# Designing a minibinder against ribosomal protein uL29

The target is large ribosomal subunit protein uL29 from Chloroflexota.

Target sequence: MKTEEIRKLTIDKIEEEIEDAREKLMRMRFQIATGELKDQNLPRTTRREIARLLTVLREKRAEPKTEGEA

Starting binder: SEEEEEEERERRRSSRRLRALLQGFQDLLRSVKAKLEEVADDPDNEEQRRELAALYRELRAQIRYLARRARRRRRRESS

In silico complex, binder last:
Amino acid sequence: MKTEEIRKLTIDKIEEEIEDAREKLMRMRFQIATGELKDQNLPRTTRREIARLLTVLREKRAEPKTEGEA
Amino acid sequence: SEEEEEEERERRRSSRRLRALLQGFQDLLRSVKAKLEEVADDPDNEEQRRELAALYRELRAQIRYLARRARRRRRRESS
């Protein structure tokens, strides 16, 4: 998901996406540790997604509610 | 009233989703613990045990965080 698409989501929705991605990441780490998943680069992709989600979340929480102000 | 019912419906969905996510983390924690016990006495799997132990600790922390969130939401809904 691109950063611009994430910015269209509400804070609550972004938080849900983060928790879904964290669960997926931890499941991948288990699968790699047990040998069920061989592609050790898959967790990196999910970590980058979490980082993008967190970046936008922080931006939204820091924004004043004065979008209409010029 | 239709708007109030819609908001209540969305809150219930959000609470159910949080509980389902929590269950998913708990199921994974169970699997990690079982694997740790399975390989506990194998000296050749030290790197595997180290990663599984780290994952176990991180899962416990995440479960505690989500359980606190779920309790706060249930108190608002159930009271």
């Amino acid at each position: 998901m691109k950063t611009e698409e994430i910015r269209k989501l509400t804070i609550d929705k972004i938080e849900e996406e983060i928790e879904d991605a964290r669960e997926k990441l931890m499941r991948m780490r288990f699968q790699i540790a047990t040998g069920e998943l061989k592609d050790q680069n898959l967790p990196r992709t999910t970590r980058r997604e979490i980082a993008r989600l967190l970046t936008v979340l922080r931006e939204k929480r820091a924004e004043p509610k004065t979008e209409g102000e010029a | 009233s239709e708007e109030e019912e819609e908001e209540e419906r969305e809150r219930r969905r959000s609470s159910r989703r949080l509980r389902a996510l929590l269950q998913g983390f708990q199921d994974l924690l169970r699997s990690v613990k079982a694997k740790l016990e399975e390989v506990a006495d194998d000296p050749d799997n030290e790197e595997q045990r180290r990663e599984l132990a780290a994952l176990y600790r991180e899962l416990r922390a995440q479960i505690r965080y989500l359980a606190r969130r779920a309790r706060r939401r249930r108190r608002r809904e159930s009271s």

All structures and mutation effects described here are computed predictions, not measurements.

## Trial 1: V32I, L55F, Q62F

The starting binder is the first reference. Its Val32 rests against target Phe30, while on its second helix Leu55 contacts target Met26, Arg29 and Phe30, and Gln62 hydrogen-bonds to target Glu19.

Predicted affinity is much lower. Ile32 and Phe55 keep the same partners, but Phe62 trades the hydrogen bond for contact with target Arg22 and Met26. Either the lost bond or the added bulk could be responsible.

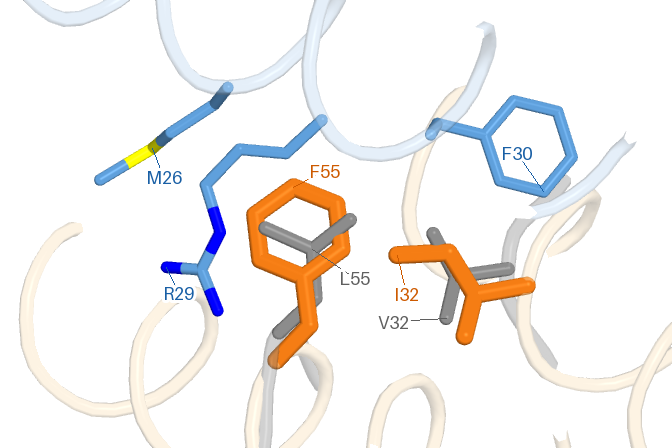
L55F and V32I beside target Met26, Arg29 and Phe30, with old side chains gray, new ones orange and target residues blue. The close-ups each come from a single predicted structure, whose polar contacts are dashed; the discussion ignores those that don't recur across predictions.

## Trial 2: E58Q

Binder Glu58 forms a salt bridge with target Arg29.

Removing its charge leaves predicted affinity about the same, and the reference stands. Gln58 hydrogen-bonds to the same arginine, so a neutral polar partner seems sufficient.

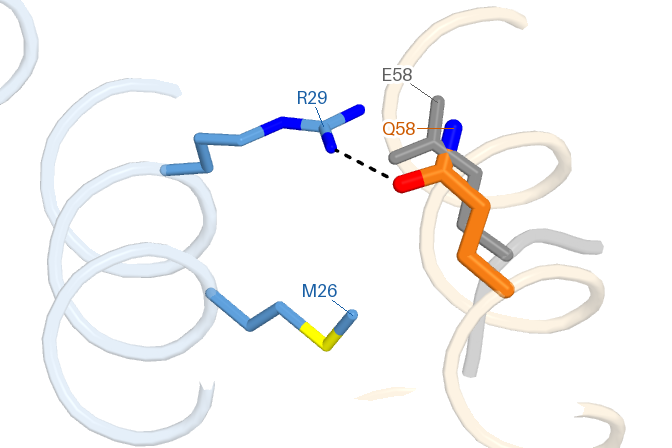
E58Q with target Met26 and Arg29.

## Trial 3: R17F

Arg17, on the binder's first helix, makes salt bridges to target Glu16 and Asp20.

The mutation is expected to make little difference and is not kept. Phe17 lies against target Glu16, Glu19 and Asp20, and this packing may offset the lost charge pairing.

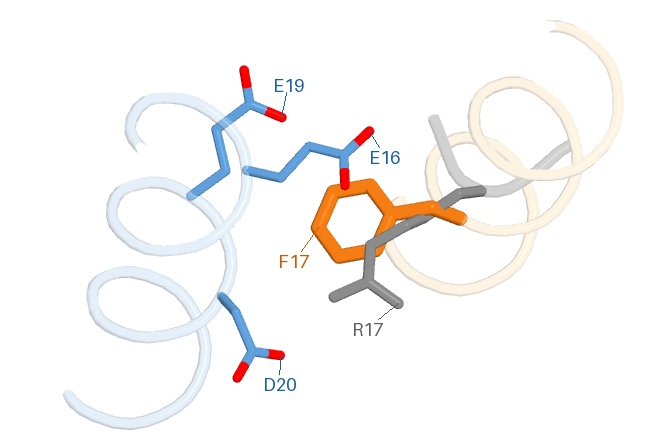
R17F with target Glu16, Glu19 and Asp20.

## Trial 4: K35Y

Binder Lys35 lies against target Phe30 and Thr34.

Predicted affinity is essentially unchanged, so lysine stays. Tyr35 touches the same residues, suggesting that this position supplies packing surface more than charge.

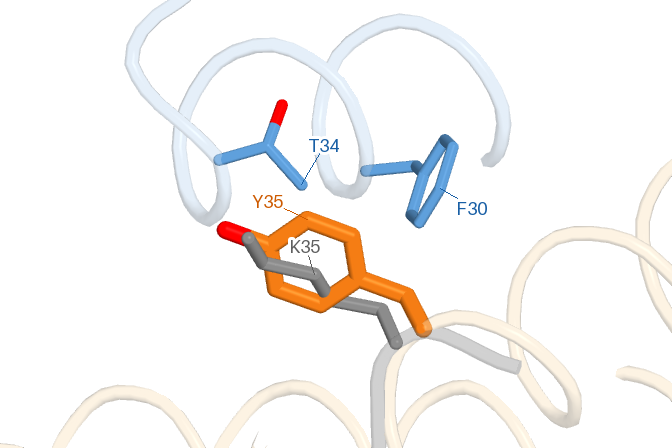
K35Y with target Phe30 and Thr34.

## Trial 5: V32I, K35F, Q62A

Binder Val32 and Lys35 both contact target Phe30, and Gln62 bonds to target Glu19.

The combination is expected to hurt. Ile32 still meets Phe30, but Phe35 keeps only target Thr34, and Ala62 merely grazes target Met26. Losing the Glu19 bond is a plausible cause, although V32I also recurs from trial 1.

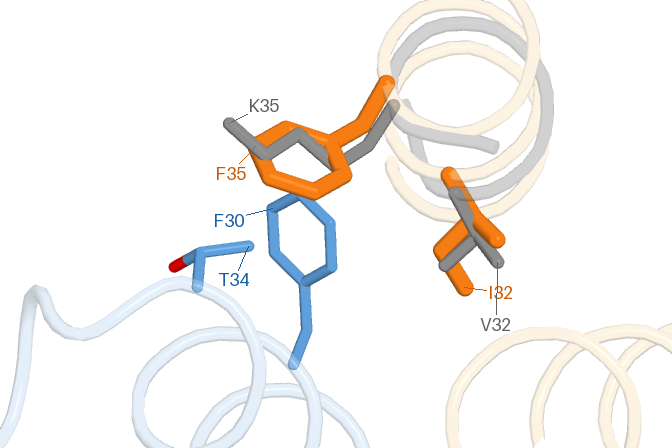
K35F and V32I with target Phe30 and Thr34.

## Trial 6: S31M, L59N, Y65I

Binder Ser31 touches target Phe30, Leu59 sits against target Met26, and Tyr65 only brushes target Glu19.

Predicted affinity holds steady, and the mutations are set aside. Met31 and Asn59 retain their partners, while Ile65 makes no lasting contact. These positions appear tolerant, unless opposing effects cancel.

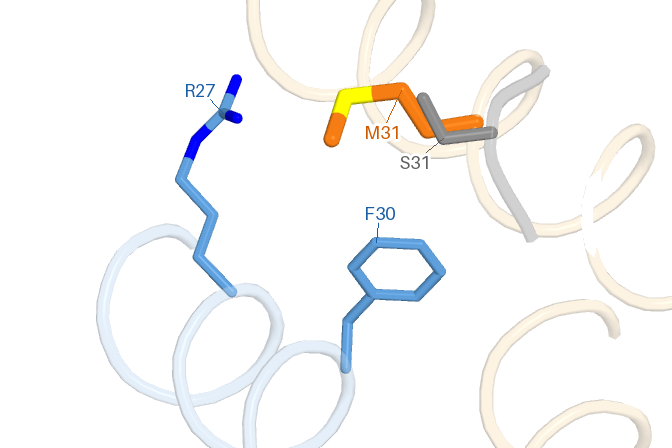
S31M with target Arg27 and Phe30.

## Trial 7: V32E

Binder Val32 offers a small nonpolar surface to target Phe30.

This single mutation is expected to hurt severely. Glu32 still reaches the ring, but binder Ser31 and Lys35 lose it, and Lys35 also leaves target Thr34. A carboxylate is costly to strip of water, and probably disrupts this hydrophobic patch.

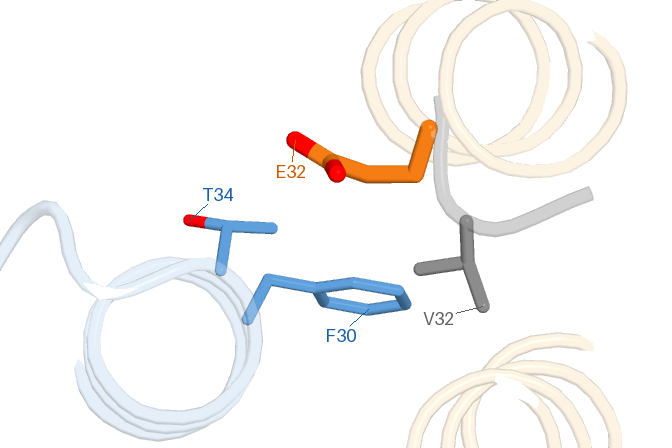
V32E with target Phe30 and Thr34.

## Trial 8: L66N

Leu66, on the binder's second helix, rests against target Glu19.

Predicted affinity is higher, and this design becomes the reference. Asn66 keeps the contact and adds a hydrogen bond, likely because an amide can satisfy a carboxylate where leucine cannot. On the first helix, binder Glu10, Ser14 and Arg17 gain polar links to target Lys13, Glu16 and Glu17, respectively, which may contribute.

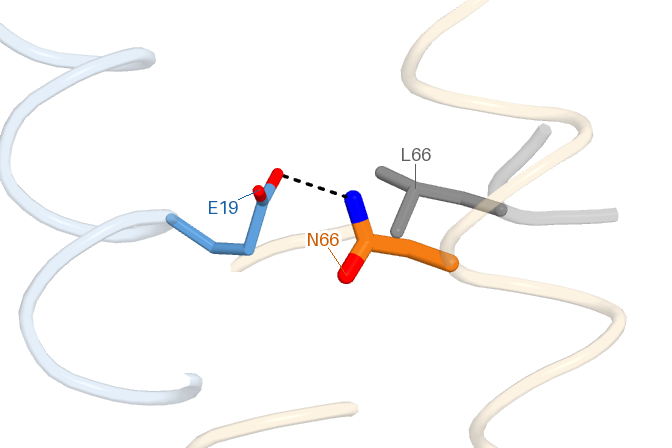
L66N with target Glu19.

## Trial 9: L21H, E58D, Q62F

In the new reference, binder Leu21 contacts target Glu19 and Glu23, Glu58 pairs with target Arg29, and Gln62 bonds to Glu19 while touching target Met26.

The result is a far lower predicted affinity. His21 hydrogen-bonds to target Asp20 and Glu23, and Asp58 keeps its salt bridge. Phe62 again gives up the Glu19 bond, and binder Phe25 loses Met26. The ring at 62 may crowd this region, though its effect is not isolated.

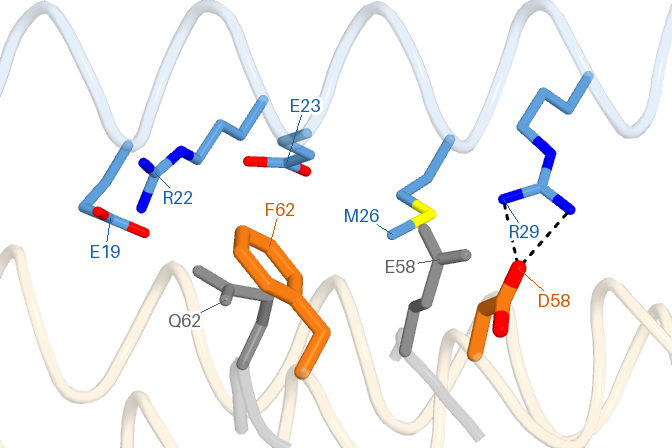
Q62F and E58D with target Glu19, Arg22, Glu23, Met26 and Arg29.

## Trial 10: L21R, K35M, L55M

Binder Leu21 meets target Glu19 and Glu23, Lys35 meets target Phe30 and Thr34, and Leu55 spans target Met26, Arg29 and Phe30.

Together the mutations are expected to hurt. All keep their partners, and Arg21 adds a salt bridge to target Asp20. However, binder Phe25 loses Met26 and Leu52 loses target Ala33, so looser nonpolar packing may outweigh the new charge pair.

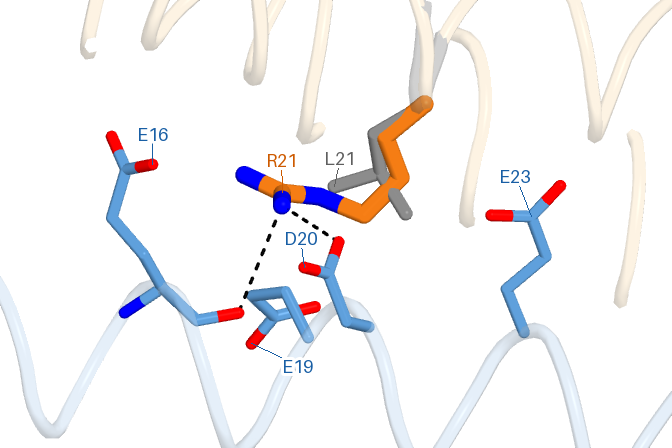
L21R with target Glu16, Glu19, Asp20 and Glu23.

## Trial 11: R17Y, E51D, L55E

Binder Arg17 pairs with target Glu16, Glu17 and Asp20, Glu51 pairs with target Arg29, and Leu55 covers target Met26, Arg29 and Phe30.

Predicted affinity is much lower. Tyr17 hydrogen-bonds to Asp20 and the Glu16 backbone, Asp51 loses steady contact, and Glu55 lets go of Phe30. Since an aromatic residue at 17 was tolerated earlier, the likelier culprit is a charge placed beside the hydrophobic patch, as in trial 7.

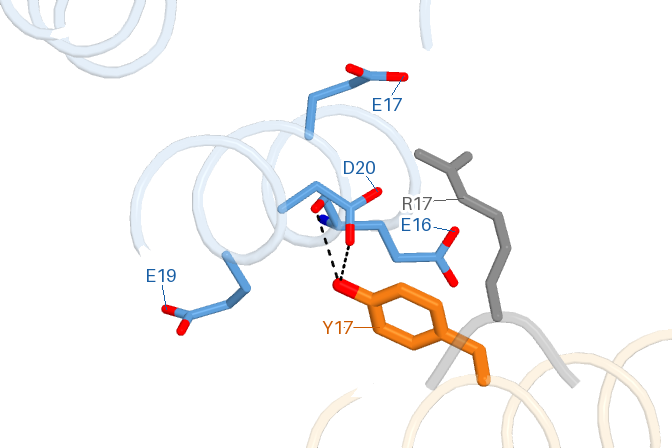
R17Y with target Glu16, Glu17, Glu19 and Asp20.

## Trial 12: L55F, E58D, R69M

Binder Leu55 contacts target Met26, Arg29 and Phe30, Glu58 pairs with Arg29, and Arg69 skims target Glu15, Glu16 and Glu19.

This set is expected to hurt badly. Phe55 and Asp58 keep their partners, Met69 has none, and the first-helix links gained in trial 8 disappear. L55F and E58D have each appeared in another large loss, but the contacts do not single out either.

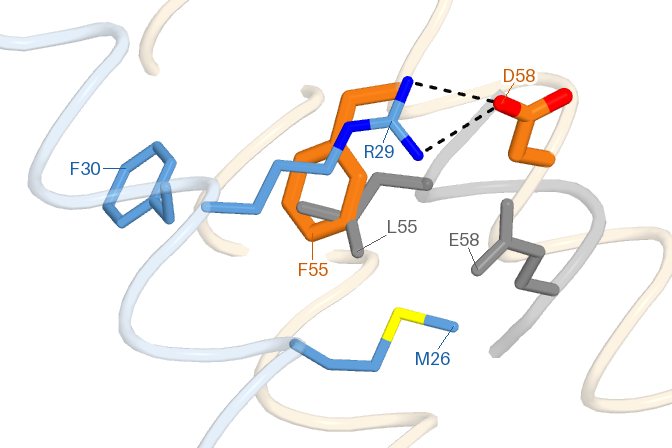
L55F and E58D with target Met26, Arg29 and Phe30.

## Trial 13: L21I, E51Q, R69Y

Binder Leu21 lies against target Glu19 and Glu23, Glu51 forms a salt bridge with target Arg29, and Arg69 makes only glancing contact near target Glu15.

The mutations are expected to help, and all enter the reference. Ile21 contacts target Glu19 and Asp20, Gln51 gives up the salt bridge, and Tyr69 both lies against Glu15 and hydrogen-bonds to it. That firmer attachment could explain the gain, although the credit cannot be divided.

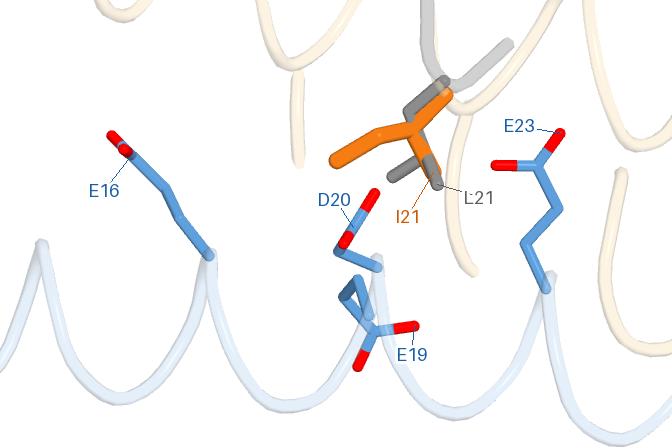
L21I with target Glu16, Glu19, Asp20 and Glu23.

## Trial 14: L59M, Q62H, Y65K

Binder Leu59 and Gln62 touch target Met26, Gln62 also bonds to target Glu19, and Tyr65 sits at the edge of the interface.

Predicted affinity ends up far lower. Met59 stays on Met26 and Lys65 makes no steady contact. His62 preserves the Glu19 bond but moves from Met26 to target Arg22. Keeping that bond is therefore no guarantee, and glutamine's shape may matter too.

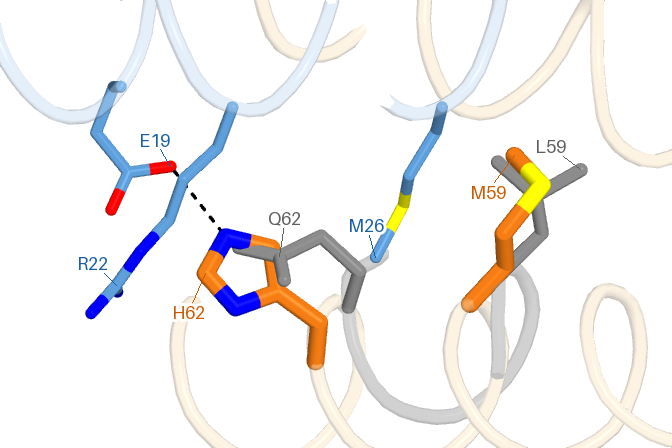
Q62H and L59M with target Glu19, Arg22 and Met26.

## Trial 15: F25L, L59K, E77I

Binder Phe25 stretches across target Arg22, Glu23 and Met26, Leu59 adjoins Met26, and Glu77 lies near the like-charged target Asp12.

These mutations are expected to hurt considerably. Leu25 reaches only Glu23, Lys59 remains against Met26, and Ile77 has no steady partner. Less nonpolar cover for Met26 probably outweighs any relief of charge repulsion.

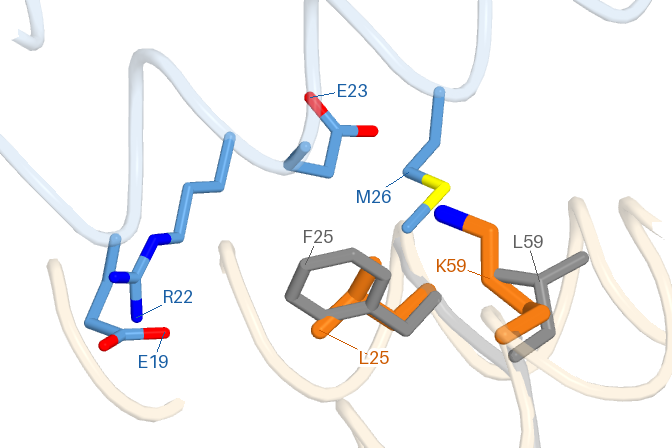
F25L and L59K with target Glu19, Arg22, Glu23 and Met26.

## Trial 16: L52A, A54K, Y69F

Binder Leu52 contacts target Phe30 and Ala33, Ala54 grazes target Arg29, and Tyr69 hydrogen-bonds to target Glu15.

Predicted affinity is lower, so the reference is retained. Neither Ala52 nor Lys54 holds contact with the target, and Phe69 rests on Glu15 without a hydroxyl to bond with it. Both the lost packing and the lost bond may contribute.

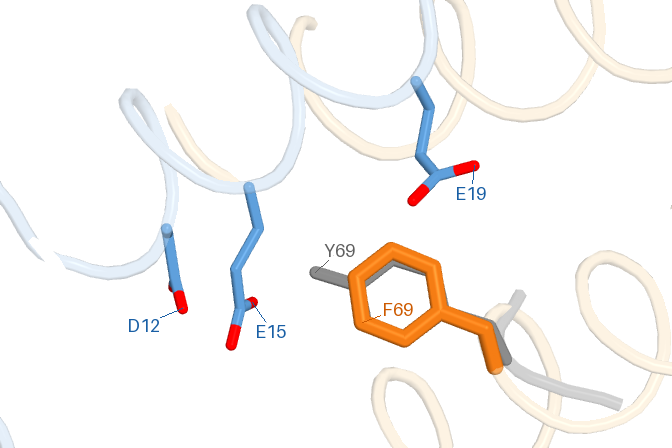
Y69F with target Asp12, Glu15 and Glu19.

## The final design

The best design comes from trial 13 and carries L21I, E51Q, L66N and R69Y. Its interface is confidently predicted, and its predicted affinity is much higher than the starting binder's.

Final binder: SEEEEEEERERRRSSRRLRAILQGFQDLLRSVKAKLEEVADDPDNEEQRRQLAALYRELRAQIRYNARYARRRRRRESS

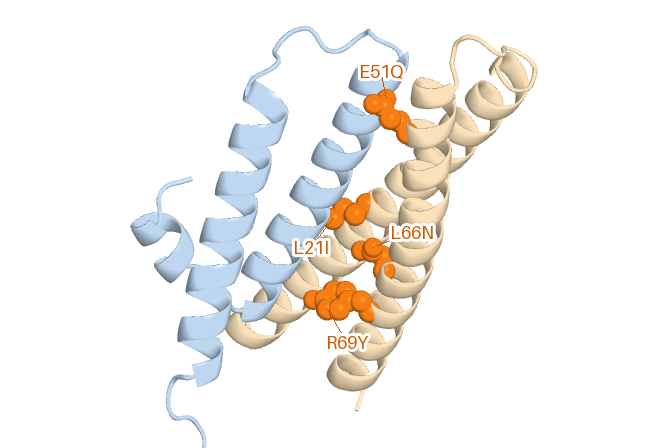
The whole final complex, with the target pale blue, the binder pale orange and side chains that differ from the start as orange spheres.

## What this target wants

The predictions favor nonpolar cover for target Met26, Phe30 and Ala33, supplied by binder Phe25, Leu28, Val32, Leu52 and Leu55. Acidic residues at this patch are best avoided, most clearly at 32. Designs that shrink 25 or 52, or replace Leu55, also fare worse, though always with other mutations present.

Along the target's acidic stretch, the predictions favor neutral hydrogen-bond donors on the binder: Gln62 and Asn66 for target Glu19, and Tyr69 for target Glu15, with nonpolar Ile21 nearby. Asn66 has the most direct support, while every combination that replaces Gln62 lowers predicted affinity.

Individual charges seem to matter less. Binder positions 17, 35 and 58 each tolerate a neutral replacement, and an added salt bridge is not expected to make up for poorer packing.